Student: What surface does this nanobody cover on its target, 7,8-dihydroneopterin aldolase from Actinomycetota?

The target: MSGVADRIALTGLRARGFHGVFPEERRDGQDFVTDVVVHLDVAPAAATDDLSLTVNYAEVAGAVLEVVTGEPVDLIETVAERIARSVLDSQPVAAAVDVTVHKPGAPIEADFADVAVTVSRSRP

The starting binder: QVQLVESGGGLVQPRGSLRLSCAASGFTDDIYVLSWYRQAPGKEREMVSTINLILDKINYSDSVKGRFTISRDNAKNTVYLHMNSLKPEDTAVYYCNANIGIDAPWGQGTQVTVSS

The two are predicted to dock like this:
């Protein structure tokens, strides 16, 4: 991936949003669950106990919430992409990010537990 | 376990003003994003304004930008929507939403009617 082995995960962040193509999704909303894995080298922060050298978990959570509770879009691919971009833009120590957006209440006729998309992005 | 109660709606003439309140009860101080939505008859619910307390960021939809202002009172877990220069197209039921601890359903909302 990015040549770094360490990672920090924010798992299971639940928030209500109105993303989707169906009228009932836009009308009623549903829960989205987001996982974010940030790839970085944690050694500098650990060596000096310096918060400025690692990921700000609250800001990552804030970025997820901003996108999920924000203006509706059609695709969870779009939600995941925007979260990934926001995390990379706001967390300079991050080498790469994986964002998974789950849609457990998707109105699909098949019997399955979840629909999810994972987006992986690194700095250019 | 979280209740959001909207209030402050009413009948107002065009170019008038109203202040809506959204009071949160039944939970601790873990609210990080608060939002106002509105729904006019026969239309989908649309976002009006959000305040993100983590990012220190406020957003407005284009239709209300410059006329509406969102604010909060942390001591009371209350968010306000200050509505100025009201137009007939602002007529709707207004709802608030909080994204943390979201087992609460939508509330009843508060009706805003701008006479034409």
């Amino acid at each position: 991936m990015s040549g770094v082995a360490d990672r920090i995960a924010l798992t299971g962040l639940r928030a209500r949003g109105f993303h989707g193509v169906f009228p009932e999704e836009r009308r009623d909303g549903q829960d989205f669950v987001t996982d974010v894995v940030v790839h970085l080298d944690v050694a500098p922060a650990a060596a000096t106990d310096d918060l400025s050298l690692t990921v700000n978990y609250a800001e990552v959570a804030g970025a997820v919430l901003e996108v999920v509770t924000g203006e509706p879009v059609d695709l969870i691919e779009t939600v995941a992409e925007r979260i990934a971009r926001s995390v990379l833009d706001s967390q300079p120590v991050a080498a790469a990010v994986d964002v998974t957006v789950h849609k457990p209440g998707a109105p699909i006729e098949a019997d399955f537990a979840d629909v999810a998309v994972t987006v992986s992005r690194s700095r250019p | 376990q979280v209740q959001l109660v909207e209030s402050g709606g009413g009948l107002v003439q065009p170019r008038g003003s109203l202040r809506l309140s959204c009071a949160a009860s039944g939970f601790t101080d873990d609210i990080y994003v608060l939002s106002w939505y509105r729904q006019a008859p026969g239309k989908e619910r649309e976002m009006v304004s959000t305040i993100n307390l983590i990012l220190d960021k406020i957003n407005y939809s284009d239709s209300v930008k410059g006329r509406f202002t969102i604010s909060r009172d942390n001591a009371k877990n209350t968010v306000y929507l200050h509505m100025n220069s009201l137009k007939p197209e602002d007529t709707a039921v207004y709802y608030c939403n909080a994204n943390i601890g979201i087992d609460a359903p939508w509330g009843q909302g508060t009706q805003v009617t701008v006479s034409s």

Tutor: It covers one face of a target helix, including G62, L65, E66 and T69, plus loop residues G70 and F18. Numbering runs sequentially along each chain, without an antibody scheme. The structures and every shift in binding are computed predictions, unconfirmed by measurement.

Student: With the starting binder as the baseline, what does I54V do?

Tutor: Predicted binding is about the same, so the baseline stays. In CDR2, isoleucine rests against target G62, while the smaller valine meets A58 and E59 instead, apparently an even trade.

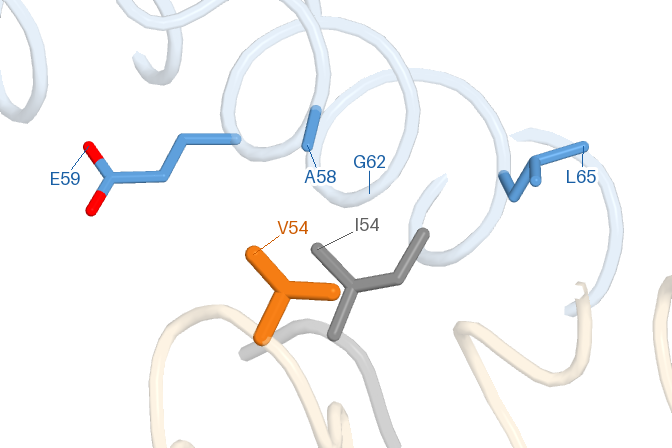
Binder I54V near target A58, E59, G62 and L65, with the old side chain gray, the new orange and target residues blue. Throughout, dashed lines are the polar contacts of just the one model drawn; the text follows the consensus of the predictions, so the two can differ.

Student: What about L55I with K57R?

Tutor: This mutant is a poorer predicted binder. Originally both CDR2 residues touch target E66, the lysine through a salt bridge. The mutant cannot be placed reliably, so contacts cannot explain the loss.

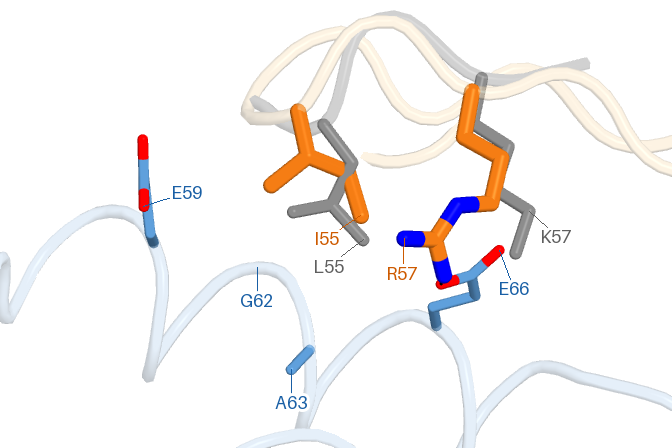
Binder L55I and K57R near target E59, G62, A63 and E66.

Student: And K57R with I58T?

Tutor: Predicted binding is stronger, and both mutations enter the baseline. Arginine keeps the salt bridge to target E66 and adds a hydrogen bond to target S86. Binder position 58 makes no steady contact either way, so arginine's longer reach is a plausible cause, though it is not isolated.

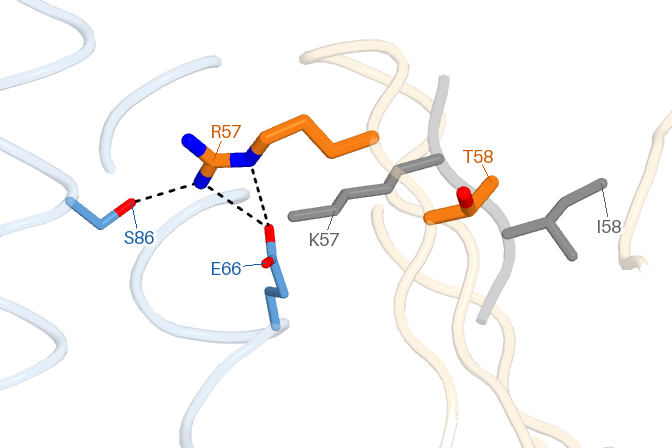
Binder K57R and I58T near target E66 and S86.

Student: How does T50A fare?

Tutor: It leaves predicted binding essentially unchanged and is not kept. This CDR2 threonine only grazes target G70, so little seems lost when alanine makes no lasting contact.

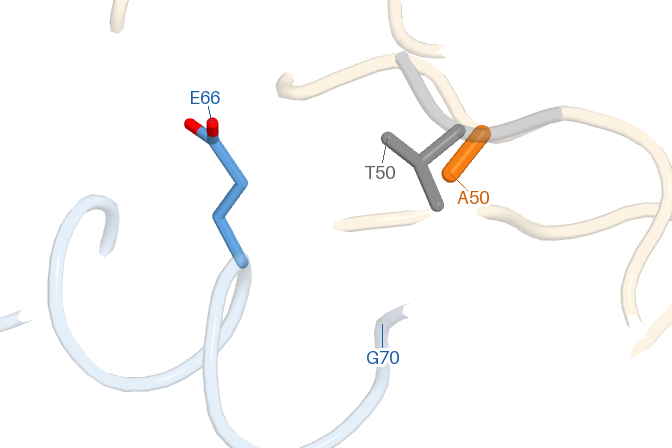
Binder T50A near target E66 and G70.

Student: What happens with S35N?

Tutor: It gives a much better predicted binder, the new baseline. In CDR1, serine hardly reaches target T69, whereas asparagine hydrogen-bonds to both its side chain and its backbone. The longer amide seems to span the gap. Binder Y37 also gains a hydrogen bond to the backbone of target G70, and binder D103 no longer sits near the like charge of target D31.

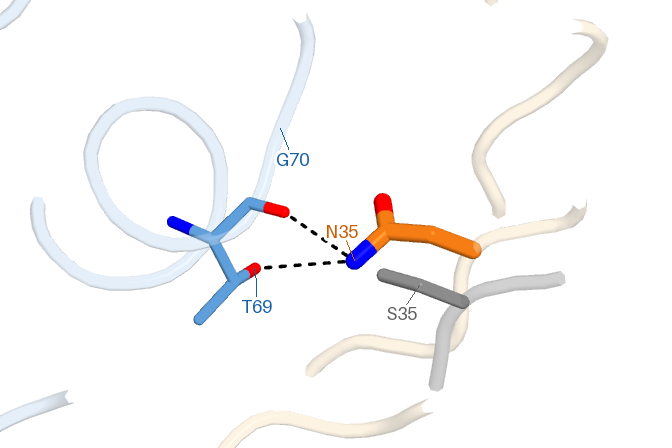
Binder S35N near target T69 and G70.

Student: And Y32M together with N35S?

Tutor: Predicted binding is far weaker. Serine gives up both hydrogen bonds to target T69. Methionine, also in CDR1, keeps tyrosine's contacts with target A61 and L65 but loses A58. The missing bonds probably matter, though both mutations may contribute.

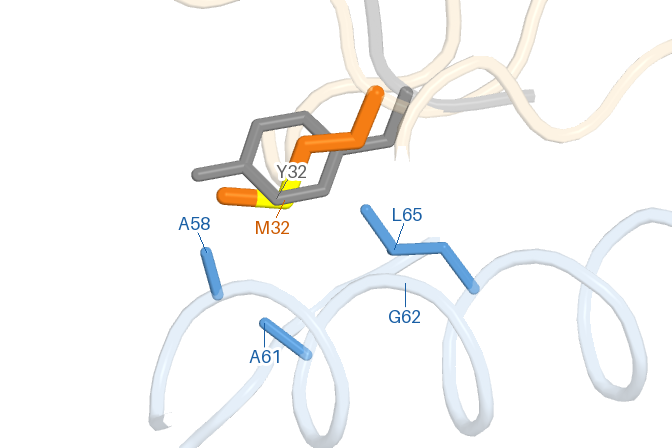
Binder Y32M near target A58, A61, G62 and L65.

Student: What comes of V33Y with L55N?

Tutor: A much poorer predicted binder. In the baseline, V33 lies against target L65 and E66, and L55 against target E59 and A63. The mutant has no trustworthy modelled arrangement, so crowding by tyrosine or lost packing from asparagine is only a guess.

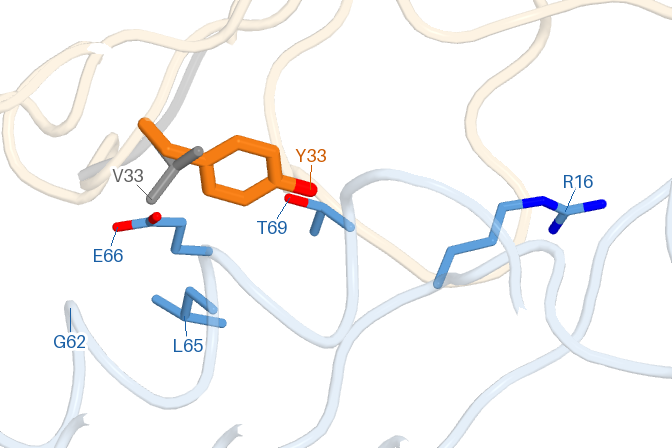
Binder V33Y, laid onto the baseline's pose, near target R16, G62, L65, E66 and T69.

Student: How about L53F and N99Q?

Tutor: The pair makes a better predicted binder and is carried forward. In CDR3, asparagine touches target L65, while glutamine, one carbon longer, also reaches T69. Binder R45 gains contact with target F18, while binder Y32 loses target A58. Neither residue at binder position 53 steadily meets the target, which suggests glutamine is responsible without proving it.

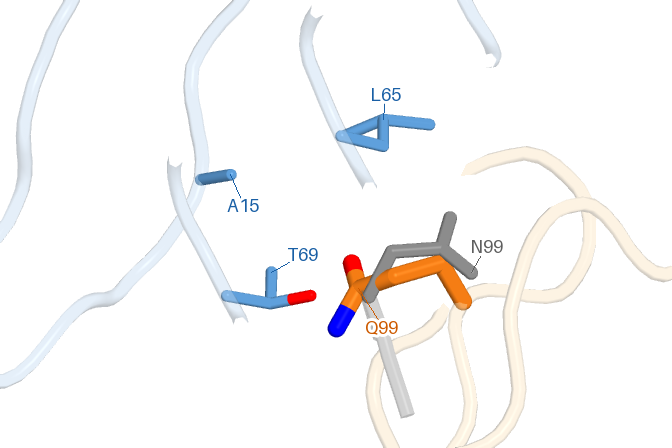
Binder N99Q near target A15, L65 and T69.

Student: What does Y32H with N35S do?

Tutor: It makes predicted binding much weaker. Histidine retains target L65 but not A61, and serine again forfeits the bonds to target T69. Binder N52 also loses its hydrogen bond to target E66, so the damage may be spread along the helix.

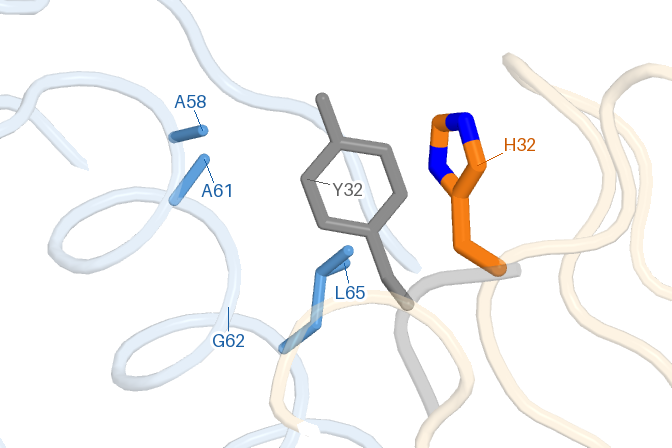
Binder Y32H near target A58, A61, G62 and L65.

Student: And L55T alone?

Tutor: Predicted binding is far weaker. Leucine leans on target E59 and A63, whereas threonine finds no steady partner, and binder N52 loses its hydrogen bond to the backbone of target G62. Leucine may both cover the helix and help hold CDR2 against it.

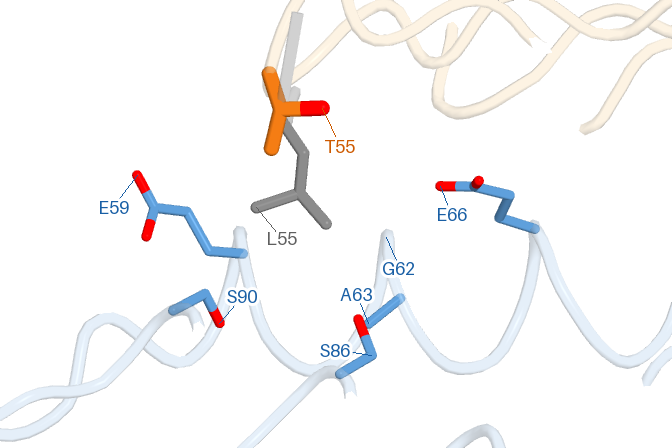
Binder L55T near target E59, G62, A63 and E66.

Student: What about Y32V with L55Q?

Tutor: That is a poorer predicted binder. Valine keeps target L65 but loses A61, and glutamine keeps target E59 but loses A63. The bond from binder N52 to target G62 goes too. Each mutation uncovers an alanine, and either could be costly.

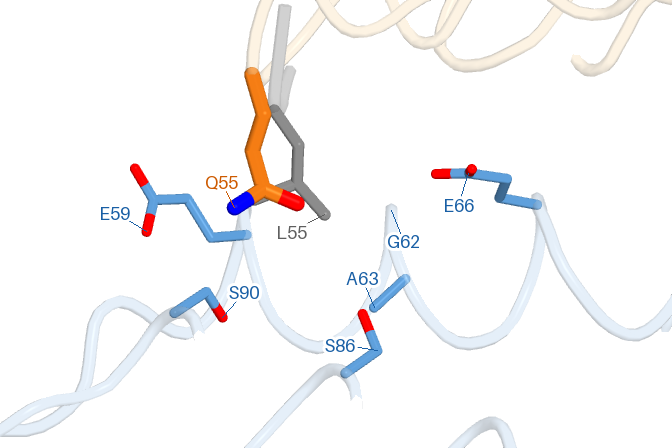
Binder L55Q near target E59, G62, A63 and E66.

Student: How do I54R and L55R fare together?

Tutor: Predicted binding becomes much weaker. Binder R54 retains target A58 and E59 and adds G62. Binder R55 leaves target E59 and A63 for S86 and S90, hydrogen-bonding to S86 while binder R57 loses that bond. Three clustered arginines may repel one another or compete for partners.

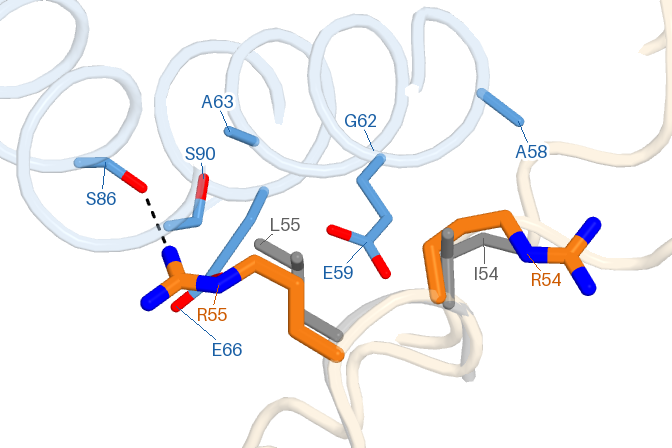
Binder I54R and L55R near target A58, E59, G62, A63, S86 and S90.

Student: And N35S by itself?

Tutor: This mutant is a far poorer predicted binder. Its hydrogen bonds to target T69 give way to a glancing touch, with no other contact changing. That isolates the asparagine's value, and suggests this reversion could account for much of the loss when paired with Y32M or Y32H.

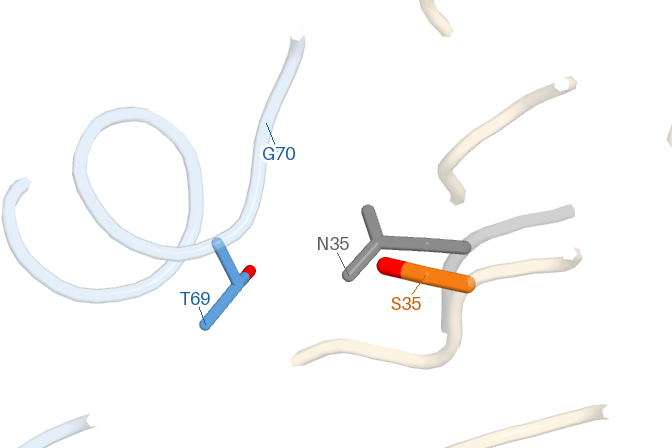
Binder N35S near target T69 and G70.

Student: What happens with L55S and N59Q?

Tutor: Predicted binding is weaker. In CDR2, glutamine preserves asparagine's hydrogen bond to target E66, but serine loses leucine's contacts with target E59 and A63. Lost packing looks the likelier cause, although the contacts do not explain why the drop is smaller than with L55T.

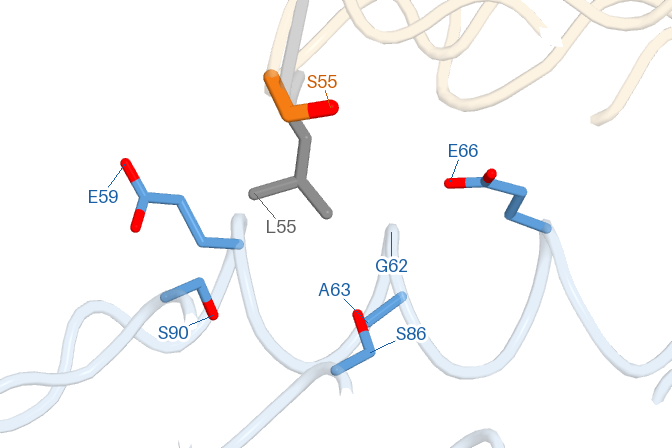
Binder L55S near target E59, G62, A63 and E66.

Student: What about N35V with I54L?

Tutor: Together they give a much poorer predicted binder. Valine touches target T69, but its side chain cannot hydrogen-bond. Leucine keeps target A58 and exchanges E59 for A61 and G62, while binder Y32 loses target A61. The missing amide is the likelier problem, though leucine may add to it.

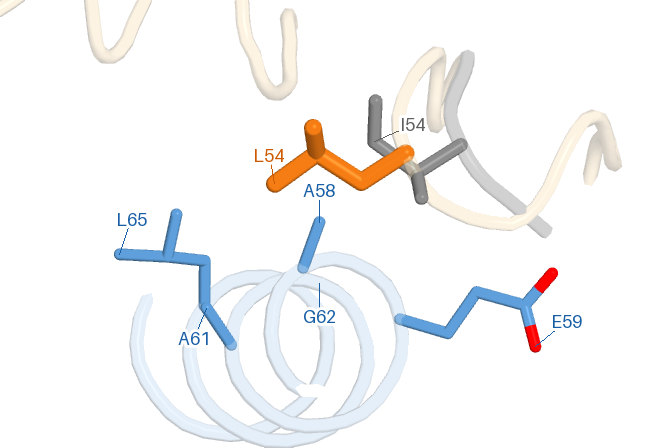
Binder I54L near target A58, E59, A61, G62 and L65.

Student: And Y32S with L55V?

Tutor: Far weaker predicted binding follows. Serine only brushes target L65, where tyrosine covers both A61 and L65, and valine reaches target E59 but not A63. Binder R57 also loses its bond to target S86. Shrinking both side chains probably loosens the fit along the helix.

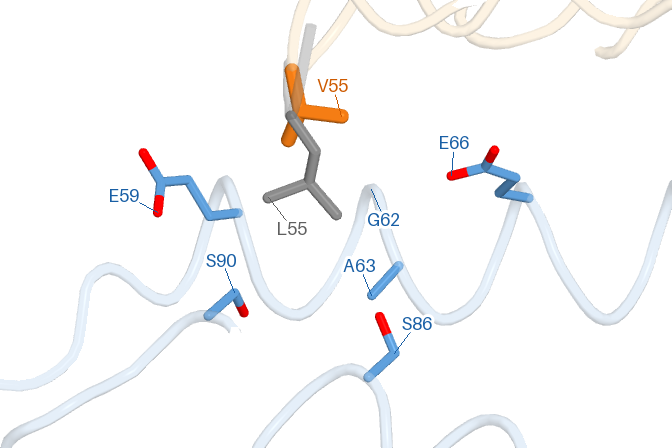
Binder L55V near target E59, A63, E66 and S86.

Student: How does Y32L with Q99D turn out?

Tutor: It is a much poorer predicted binder. Leucine maintains tyrosine's contacts with target A61 and L65, while aspartate keeps target L65 but loses T69. A charge beside nonpolar L65 may be costly because it must shed water, but losing the aromatic ring could matter too.

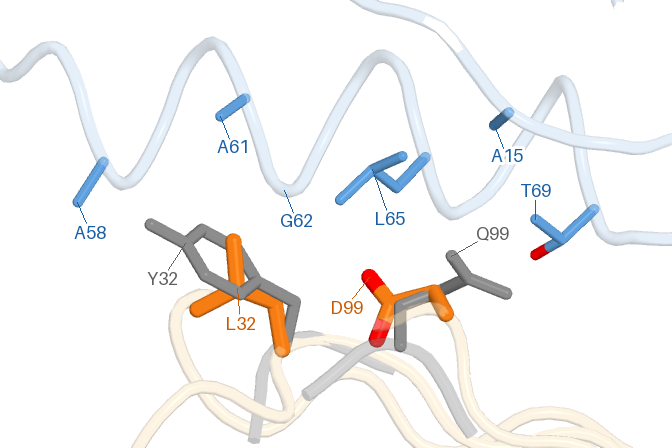
Binder Y32L and Q99D near target A15, A61, L65 and T69.

Student: What does L55Q do alone?

Tutor: Predicted binding is weaker. Glutamine holds target E59 but not A63, and binder N52 loses its bond to the backbone of target G62. So this mutation hurts even without Y32V, perhaps because a polar tip suits alanine's methyl group less well than leucine does.

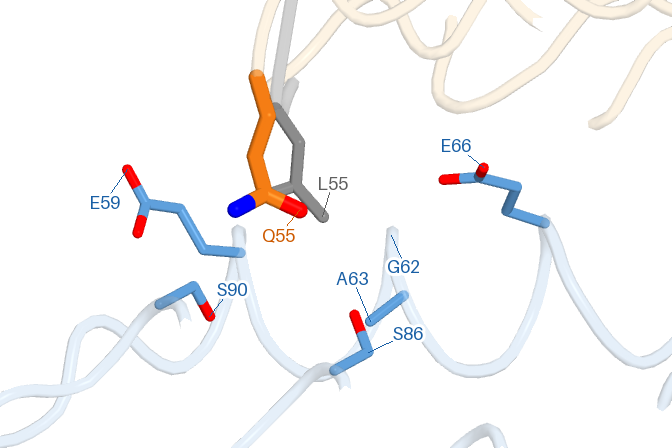
Binder L55Q near target E59, G62, A63 and E66.

Student: And N35L with N59R?

Tutor: The result is a far poorer predicted binder. Arginine replaces a hydrogen bond to target E66 with a salt bridge, while leucine rests against target T69 without asparagine's hydrogen bonds. Binder Q99 also loses target L65. The new charge may add little because binder R57 already pairs with E66.

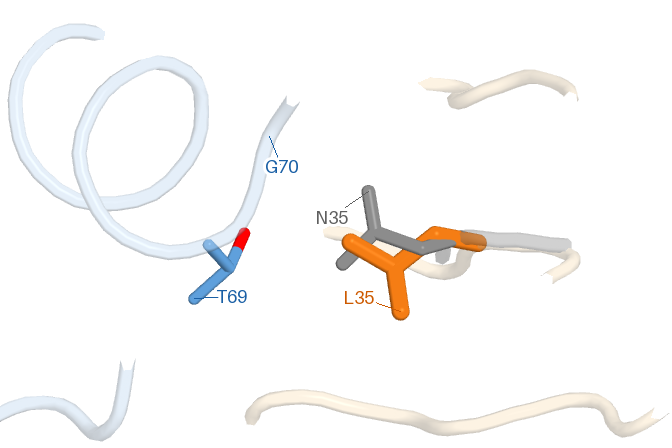
Binder N35L near target T69 and G70.

Student: Which design comes out best overall?

Tutor: The baseline carrying S35N, L53F, K57R, I58T and N99Q. Its predicted binding is far stronger than the starting binder's, and its interface is modelled with confidence.

Its sequence: QVQLVESGGGLVQPRGSLRLSCAASGFTDDIYVLNWYRQAPGKEREMVSTINFILDRTNYSDSVKGRFTISRDNAKNTVYLHMNSLKPEDTAVYYCNAQIGIDAPWGQGTQVTVSS

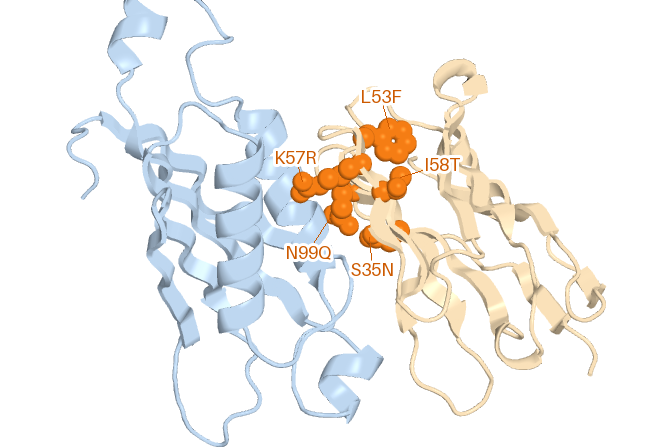
The final complex, with the target pale blue, the binder pale orange and side chains that differ from the start as orange spheres.

Student: So what does this target want from a binder?

Tutor: The predictions favor well-placed hydrogen bonds along the helix, flanked by nonpolar packing. The clearest case is asparagine at binder position 35, bonding to target T69. Around target E66 they favor binder N52, R57 and N59, with the arginine also reaching target S86.

For packing, they favor leucine at binder position 55, over target E59 and A63. Binder Y32, V33 and Q99 cover target L65, although the evidence there comes only from paired mutations. Framework residues Y37, R45 and W106 gather around target F18 but are never varied. Binder positions 50 and 54 tolerate alanine and valine, respectively.

On the binder, the predictions argue against serine or a purely nonpolar residue at 35, a shorter or polar residue at 55, arginines at both 54 and 55, and possibly an acid at 99.